The starting design is an antibody Fv set against a carrier domain-containing protein from Halodesulfovibrio, with both chains touching the target.

Target: MESRFQNIRNVINALFEDKFGIDLIKNGFEKDNFFGKSVQLCASDVVYIFFELEKKYSISLTPDIQSKKFYTLDGLSEIIRNKLP

Starting design: VH: DVQLQESGPSLVKPSQTLSLTCSVTGDSDDYFESSWIRKFPGNRLEYMGFVPRKRFTLYNPSLKSRISITRDTSKNQYYLDLNSVTTEDTATYYCANNKEYYWGQGTLVTVSA VL: DIVLTQSPATLSVTPGNSVSLSCRASQSVDDTLHWYQQKSHESPRLLIKYADELESGIPSRFSGSGSGTDFTLSINSVETEDFGMYFCQQSDWLLATFGGGTKLEIK

Numbering runs sequentially along each chain, not by an antibody scheme. Heavy-chain CDR-H2 lies on a helical, hydrophobic stretch of the target that includes Val47, Phe50 and Phe51. Acidic light-chain residues pair with target Lys37 and Lys68, while CDR-L3 rests near target Tyr71. All structures and binding effects here are computed, not measured.

## Trial 1: CDR-H2 and CDR-L3

There is reason to expect that heavy-chain p.Leu58Phe with light-chain p.Leu94Gly strengthens binding. The new phenylalanine reaches target Val47, while glycine largely vacates target Phe35, Ala43 and Tyr71. Neighbouring light-chain Trp93 now covers those residues plus target Val46, Val47 and Ile65, which together form a hydrophobic patch. Either mutation could be responsible, and both carry forward.

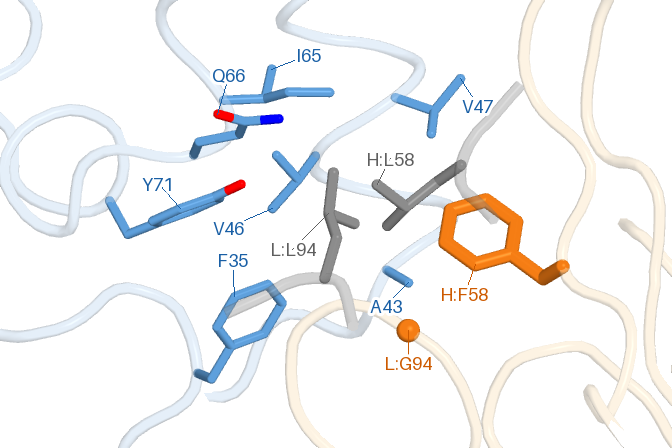
Light-chain p.Leu94Gly and heavy-chain p.Leu58Phe near target Phe35, Val47 and Tyr71, with old side chains gray, new ones orange and target residues blue. In every panel, a dashed line is a polar contact in that particular model; a bond that most other predictions lack is treated as absent in the text.

## Trial 2: Aromatic replacements

Following heavy-chain p.Arg53Phe and light-chain p.Trp93Tyr, predicted affinity falls far below that of the best design so far. Phenylalanine keeps arginine's contacts with target Val47 and Phe51, but tyrosine leaves most of the patch, touching target Lys68 and Tyr71 as the pose shifts. Uncovering the patch is a plausible cost.

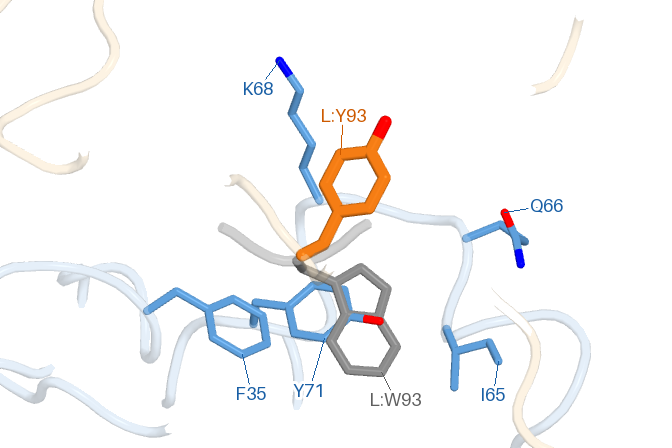
Light-chain p.Trp93Tyr near target Lys68 and Tyr71, with the old binder overlaid on the new pose.

## Trial 3: Isoleucine and glycine

Light-chain p.Thr32Ile with p.Trp93Gly seems to hurt modelled binding. Isoleucine keeps target Phe35 and adds Gly36, but glycine has no side chain to replace tryptophan's broad ring, probably the greater effect.

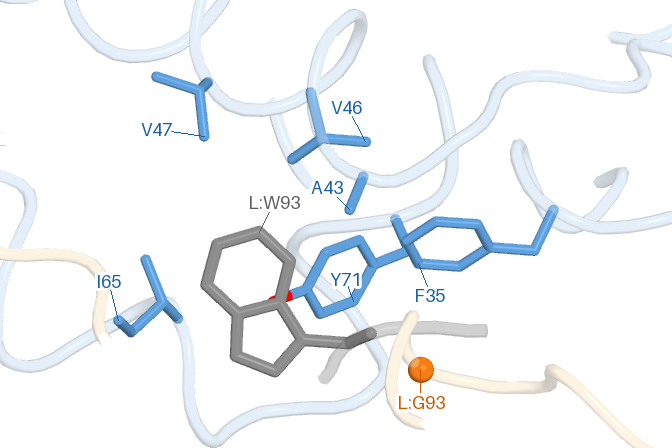
Light-chain p.Trp93Gly beside target Phe35, Val46 and Tyr71.

## Trial 4: Light-chain position 94

In silico, the light-chain p.Gly94Phe variant's affinity declines relative to the best design so far. The ring reaches only target Ala43 and Tyr71. With light-chain Trp93 next door, two bulky residues may be competing for one patch.

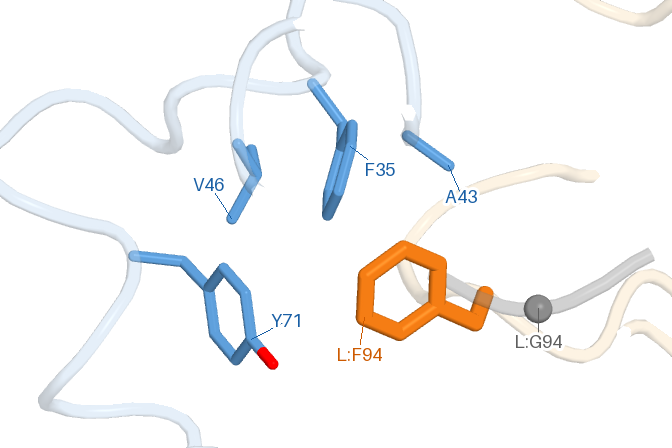
Light-chain p.Gly94Phe beside target Ala43 and Tyr71.

## Trial 5: Leucine and histidine

The binder takes heavy-chain p.Lys99Leu and light-chain p.Tyr50His. What follows is a large predicted impairment. Previously, lysine touched target Cys42 and formed a salt bridge with Asp45, while tyrosine lay against target Gly36, Lys37 and Gln40. The variant cannot be placed reliably, so its contacts are unknown.

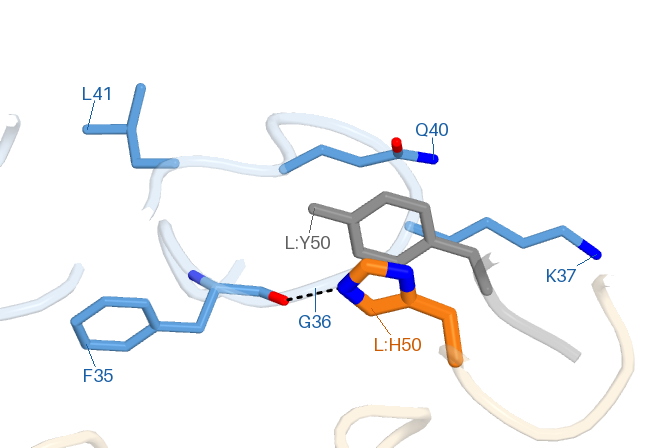
Light-chain p.Tyr50His with target Gly36, Lys37 and Gln40.

## Trial 6: Tyrosine and phenylalanine

Computed affinity after heavy-chain p.Lys99Tyr and light-chain p.Tyr50Phe turns out much lower. Both replacements keep their predecessors' packing, but the salt bridge to target Asp45 disappears. The lost heavy-chain charge, the lost light-chain hydroxyl or both could matter.

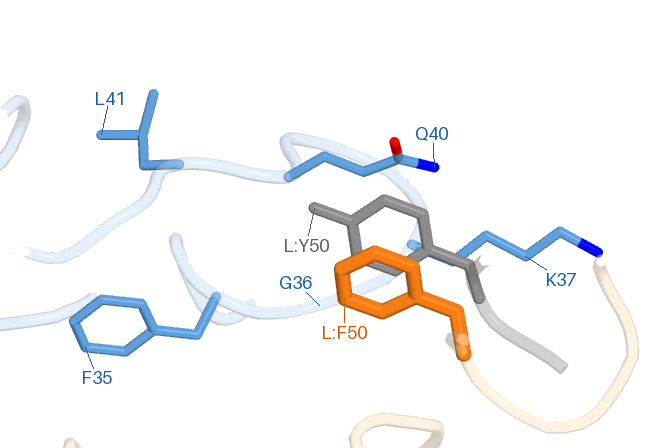
Light-chain p.Tyr50Phe with target Gly36, Lys37 and Gln40.

## Trial 7: Light-chain position 93

Light-chain p.Trp93Thr alone is expected to make binding much weaker. The small, polar threonine touches only target Lys68, abandoning the patch. This supports the idea that the patch needs a large hydrophobic partner.

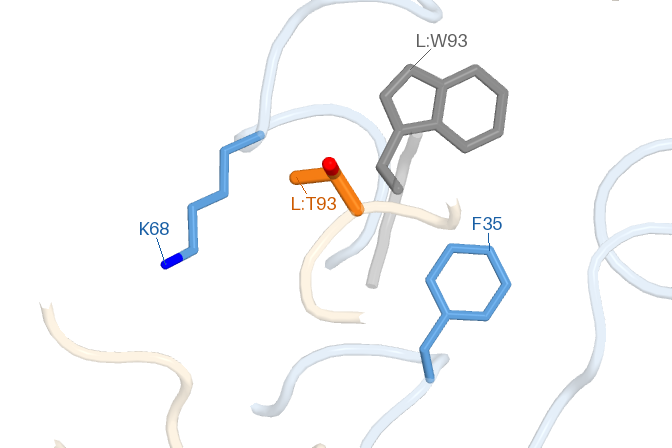
Light-chain p.Trp93Thr near target Phe35 and Lys68, with the old binder overlaid on the new pose.

## Trial 8: Neighbours together

With light-chain p.Trp93Thr and p.Gly94Phe combined, predicted affinity rises far above that of the best design so far. The pose shifts, and phenylalanine takes over target Phe35, Ala43, Val46, Val47, Ile65 and Tyr71, with threonine beside Tyr71. Each mutation hurts alone, so the gain depends on the pairing: threonine apparently makes room, and phenylalanine fills it. Both carry forward.

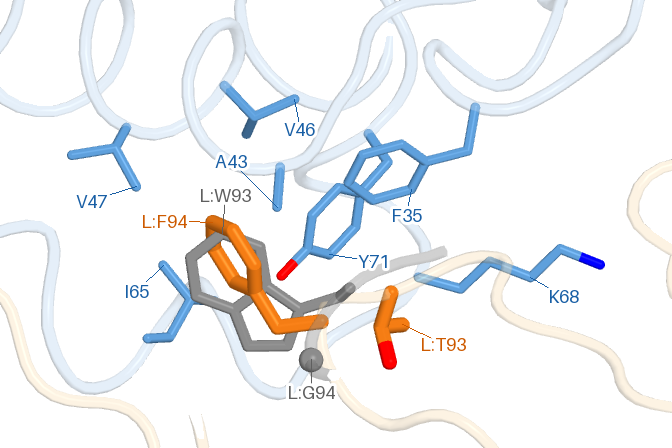
Light-chain p.Trp93Thr and p.Gly94Phe among target Phe35, Val46, Ile65 and Tyr71.

## Trial 9: A shorter acid

Heavy-chain p.Glu33Asp seems to do nothing to modelled binding. Glutamate rests against target Ser44, whereas aspartate only grazes Ala43 and Ser44, suggesting that this packing contributes little.

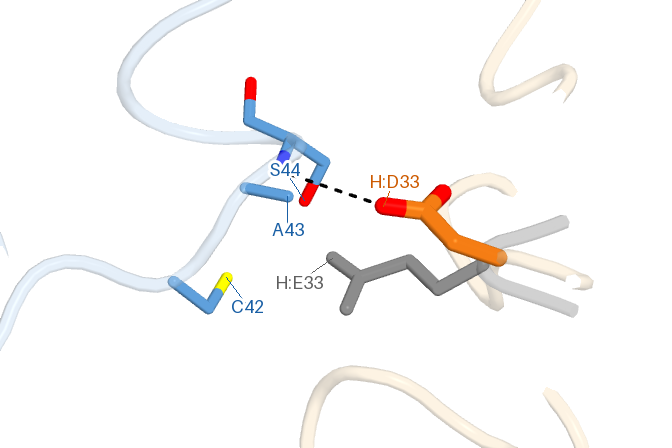
Heavy-chain p.Glu33Asp near target Ala43 and Ser44.

## Trial 10: Proline to alanine

In silico, heavy-chain p.Pro52Ala improves affinity over the best design so far, and it is kept. Alanine makes less contact with target Val47, while heavy-chain Arg53 gains target Tyr48. Removing a rigid proline may let the loop settle, though the contacts alone don't explain the gain.

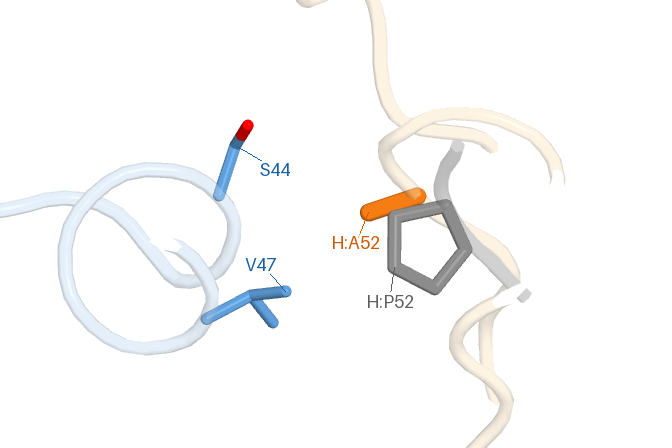
Heavy-chain p.Pro52Ala near target Ser44 and Val47.

## Trial 11: Histidine and valine

Heavy-chain p.Lys99His and light-chain p.Thr32Val go in together, with no net effect predicted. Histidine still meets target Cys42, and valine, shaped like threonine, keeps target Asn33 and Phe35. The lysine already lacks its earlier salt bridge, perhaps leaving little to lose.

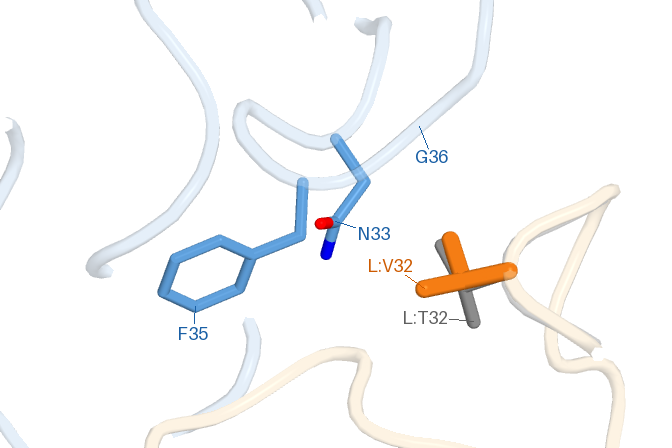
Light-chain p.Thr32Val beside target Asn33 and Phe35.

## Trial 12: Heavy-chain position 53

Computed affinity following heavy-chain p.Arg53Tyr turns out essentially unchanged. Tyrosine keeps target Val47 and Tyr48, adding Phe51 and a backbone hydrogen bond to Ser44. Extra contacts do not guarantee a better design.

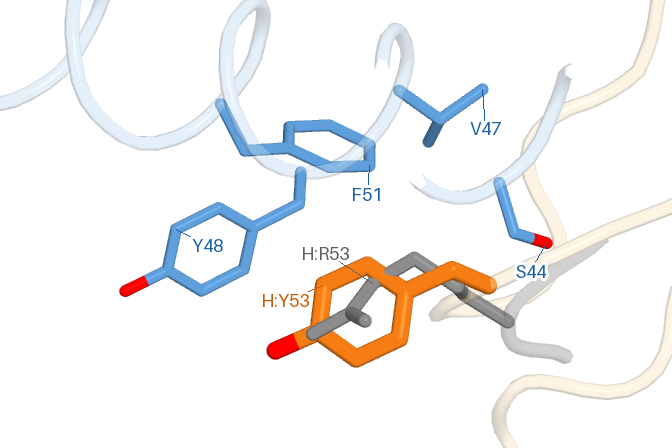
Heavy-chain p.Arg53Tyr with target Ser44, Val47, Tyr48 and Phe51.

## Trial 13: Removing two charges

Heavy-chain p.Arg53Tyr with light-chain p.Asp92Ala is expected to make binding neither stronger nor weaker. Tyrosine again covers target Val47 and Tyr48. Alanine gives up a salt bridge to target Lys68 but retains the backbone hydrogen bond to Asn33.

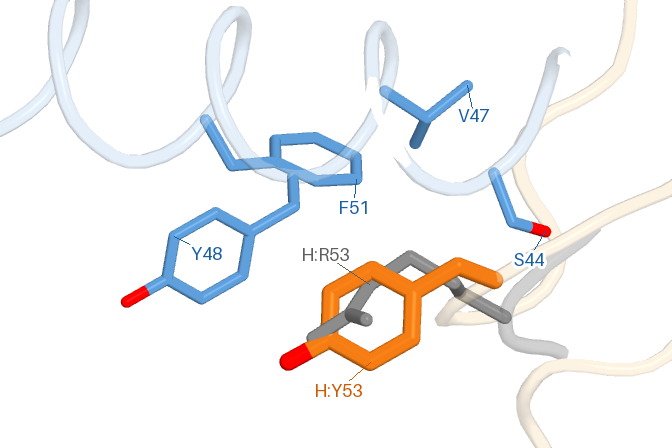
Heavy-chain p.Arg53Tyr near target Ser44, Val47 and Tyr48.

## Trial 14: Within CDR-H1

After heavy-chain p.Tyr31Asp and p.Glu33Pro, predicted affinity stays level with the best design so far. Aspartate finds no stable contact, and proline leans on target Ser44. Both original hydrogen bonds to that serine vanish, apparently at little net cost.

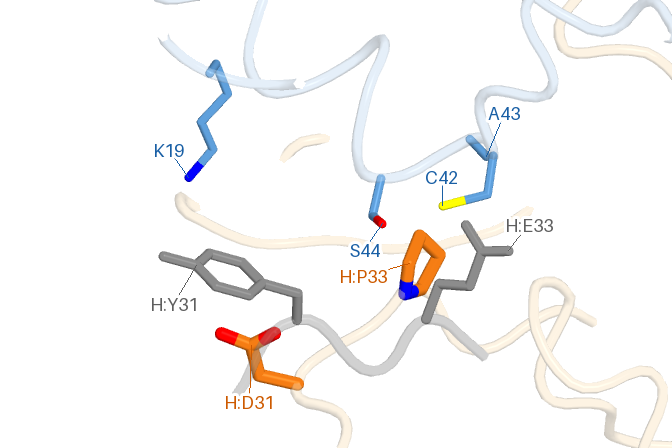
Heavy-chain p.Tyr31Asp and p.Glu33Pro with target Lys19, Ala43 and Ser44.

## Trial 15: Across heavy-chain loops

Pairing heavy-chain p.Glu33Asp with p.Arg53Tyr seems to leave modelled binding where it is. Aspartate hydrogen-bonds to target Ser44, and tyrosine inherits arginine's contacts with target Val47 and Tyr48.

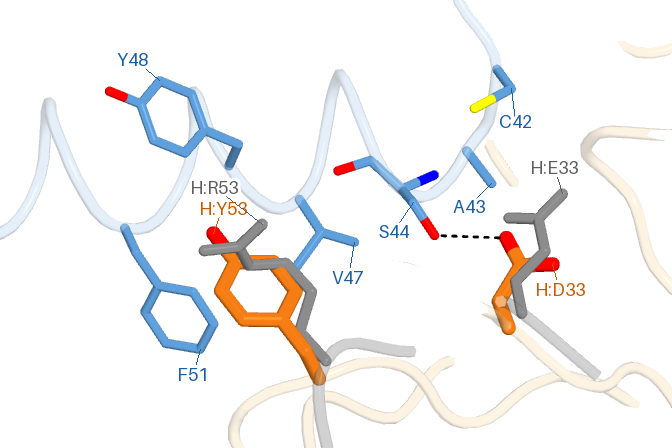
Heavy-chain p.Glu33Asp and p.Arg53Tyr along target Ser44, Val47 and Tyr48.

## Trial 16: Phenylalanine and leucine

In silico, heavy-chain p.Arg53Phe with light-chain p.Phe94Leu lowers affinity relative to the best design so far. The heavy-chain ring adds target Phe51, but leucine loses target Val46 and Val47. Incomplete coverage of the patch is the likelier cause, although neither mutation is tested alone.

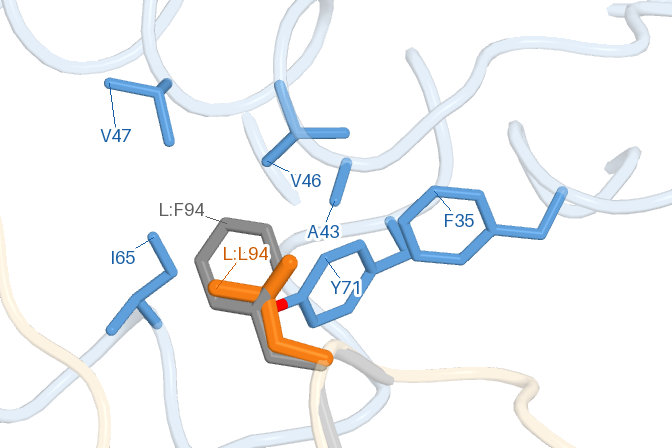
Light-chain p.Phe94Leu among target Phe35, Val46, Val47 and Tyr71.

## Trial 17: Asparagine and alanine

The binder receives heavy-chain p.Tyr31Asn and light-chain p.Asp92Ala. No net change in binding is predicted. Their backbone hydrogen bonds to target Ser44 and Asn33 survive. Target Lys68 loses its salt bridge but gains a hydrogen bond with light-chain Gln27, which may compensate.

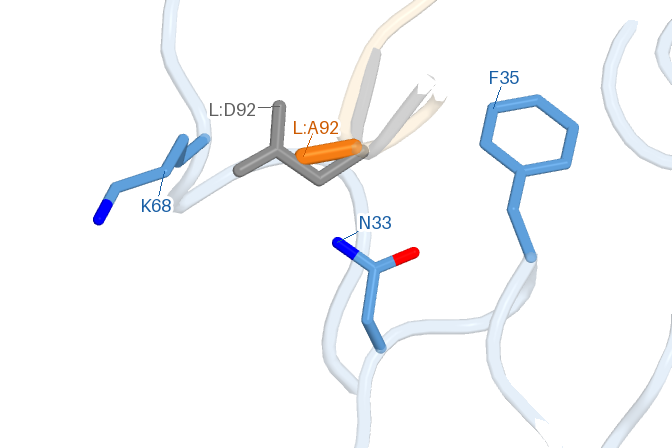
Light-chain p.Asp92Ala near target Asn33 and Lys68.

## Trial 18: Tyrosine and glycine

Computed affinity after heavy-chain p.Arg53Tyr and light-chain p.Ser91Gly comes out about the same. Tyrosine preserves the packing against target Val47 and Tyr48, while glycine, like serine, merely brushes target Phe35.

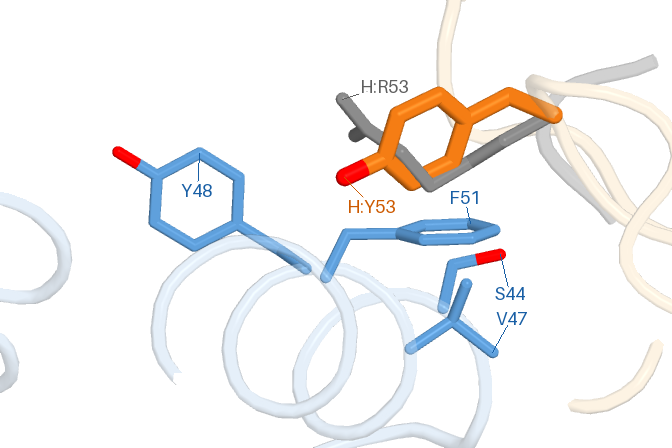
Heavy-chain p.Arg53Tyr beside target Val47 and Tyr48.

## What this target wants

The overall best design comes from trial 10 and is predicted to bind far better than the start. It carries heavy-chain p.Pro52Ala and p.Leu58Phe, with light-chain p.Trp93Thr and p.Leu94Phe, the latter reached by way of glycine.

Final design: VH: DVQLQESGPSLVKPSQTLSLTCSVTGDSDDYFESSWIRKFPGNRLEYMGFVARKRFTFYNPSLKSRISITRDTSKNQYYLDLNSVTTEDTATYYCANNKEYYWGQGTLVTVSA VL: DIVLTQSPATLSVTPGNSVSLSCRASQSVDDTLHWYQQKSHESPRLLIKYADELESGIPSRFSGSGSGTDFTLSINSVETEDFGMYFCQQSDTFLATFGGGTKLEIK

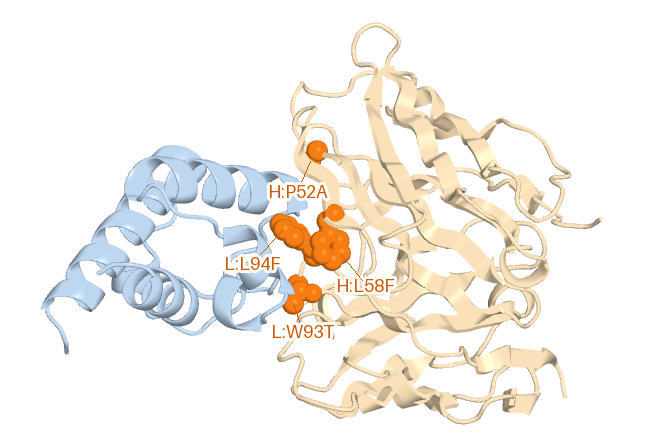
The final complex, with the target pale blue, the binder pale orange and side chains that differ from the start as orange spheres.

Above all, the predictions favor one large CDR-L3 aromatic on the patch formed by target Phe35, Ala43, Val46, Val47, Ile65 and Tyr71. Light-chain Phe94 beside a small Thr93 does this best. Heavy-chain Phe50, Phe56 and Phe58 extend the hydrophobic contact, and alanine is preferred to proline at heavy-chain position 52.

At the rim, light-chain Asp31, Tyr50 and Asp52 offer acidic and aromatic partners to target Lys37. Heavy-chain positions 31, 33 and 53 and light-chain position 92 accept some substitutions without predicted gain. The changes to avoid are leaving the patch uncovered, crowding light-chain positions 93 and 94 with two bulky side chains, and replacing light-chain Tyr50 and heavy-chain Lys99 together.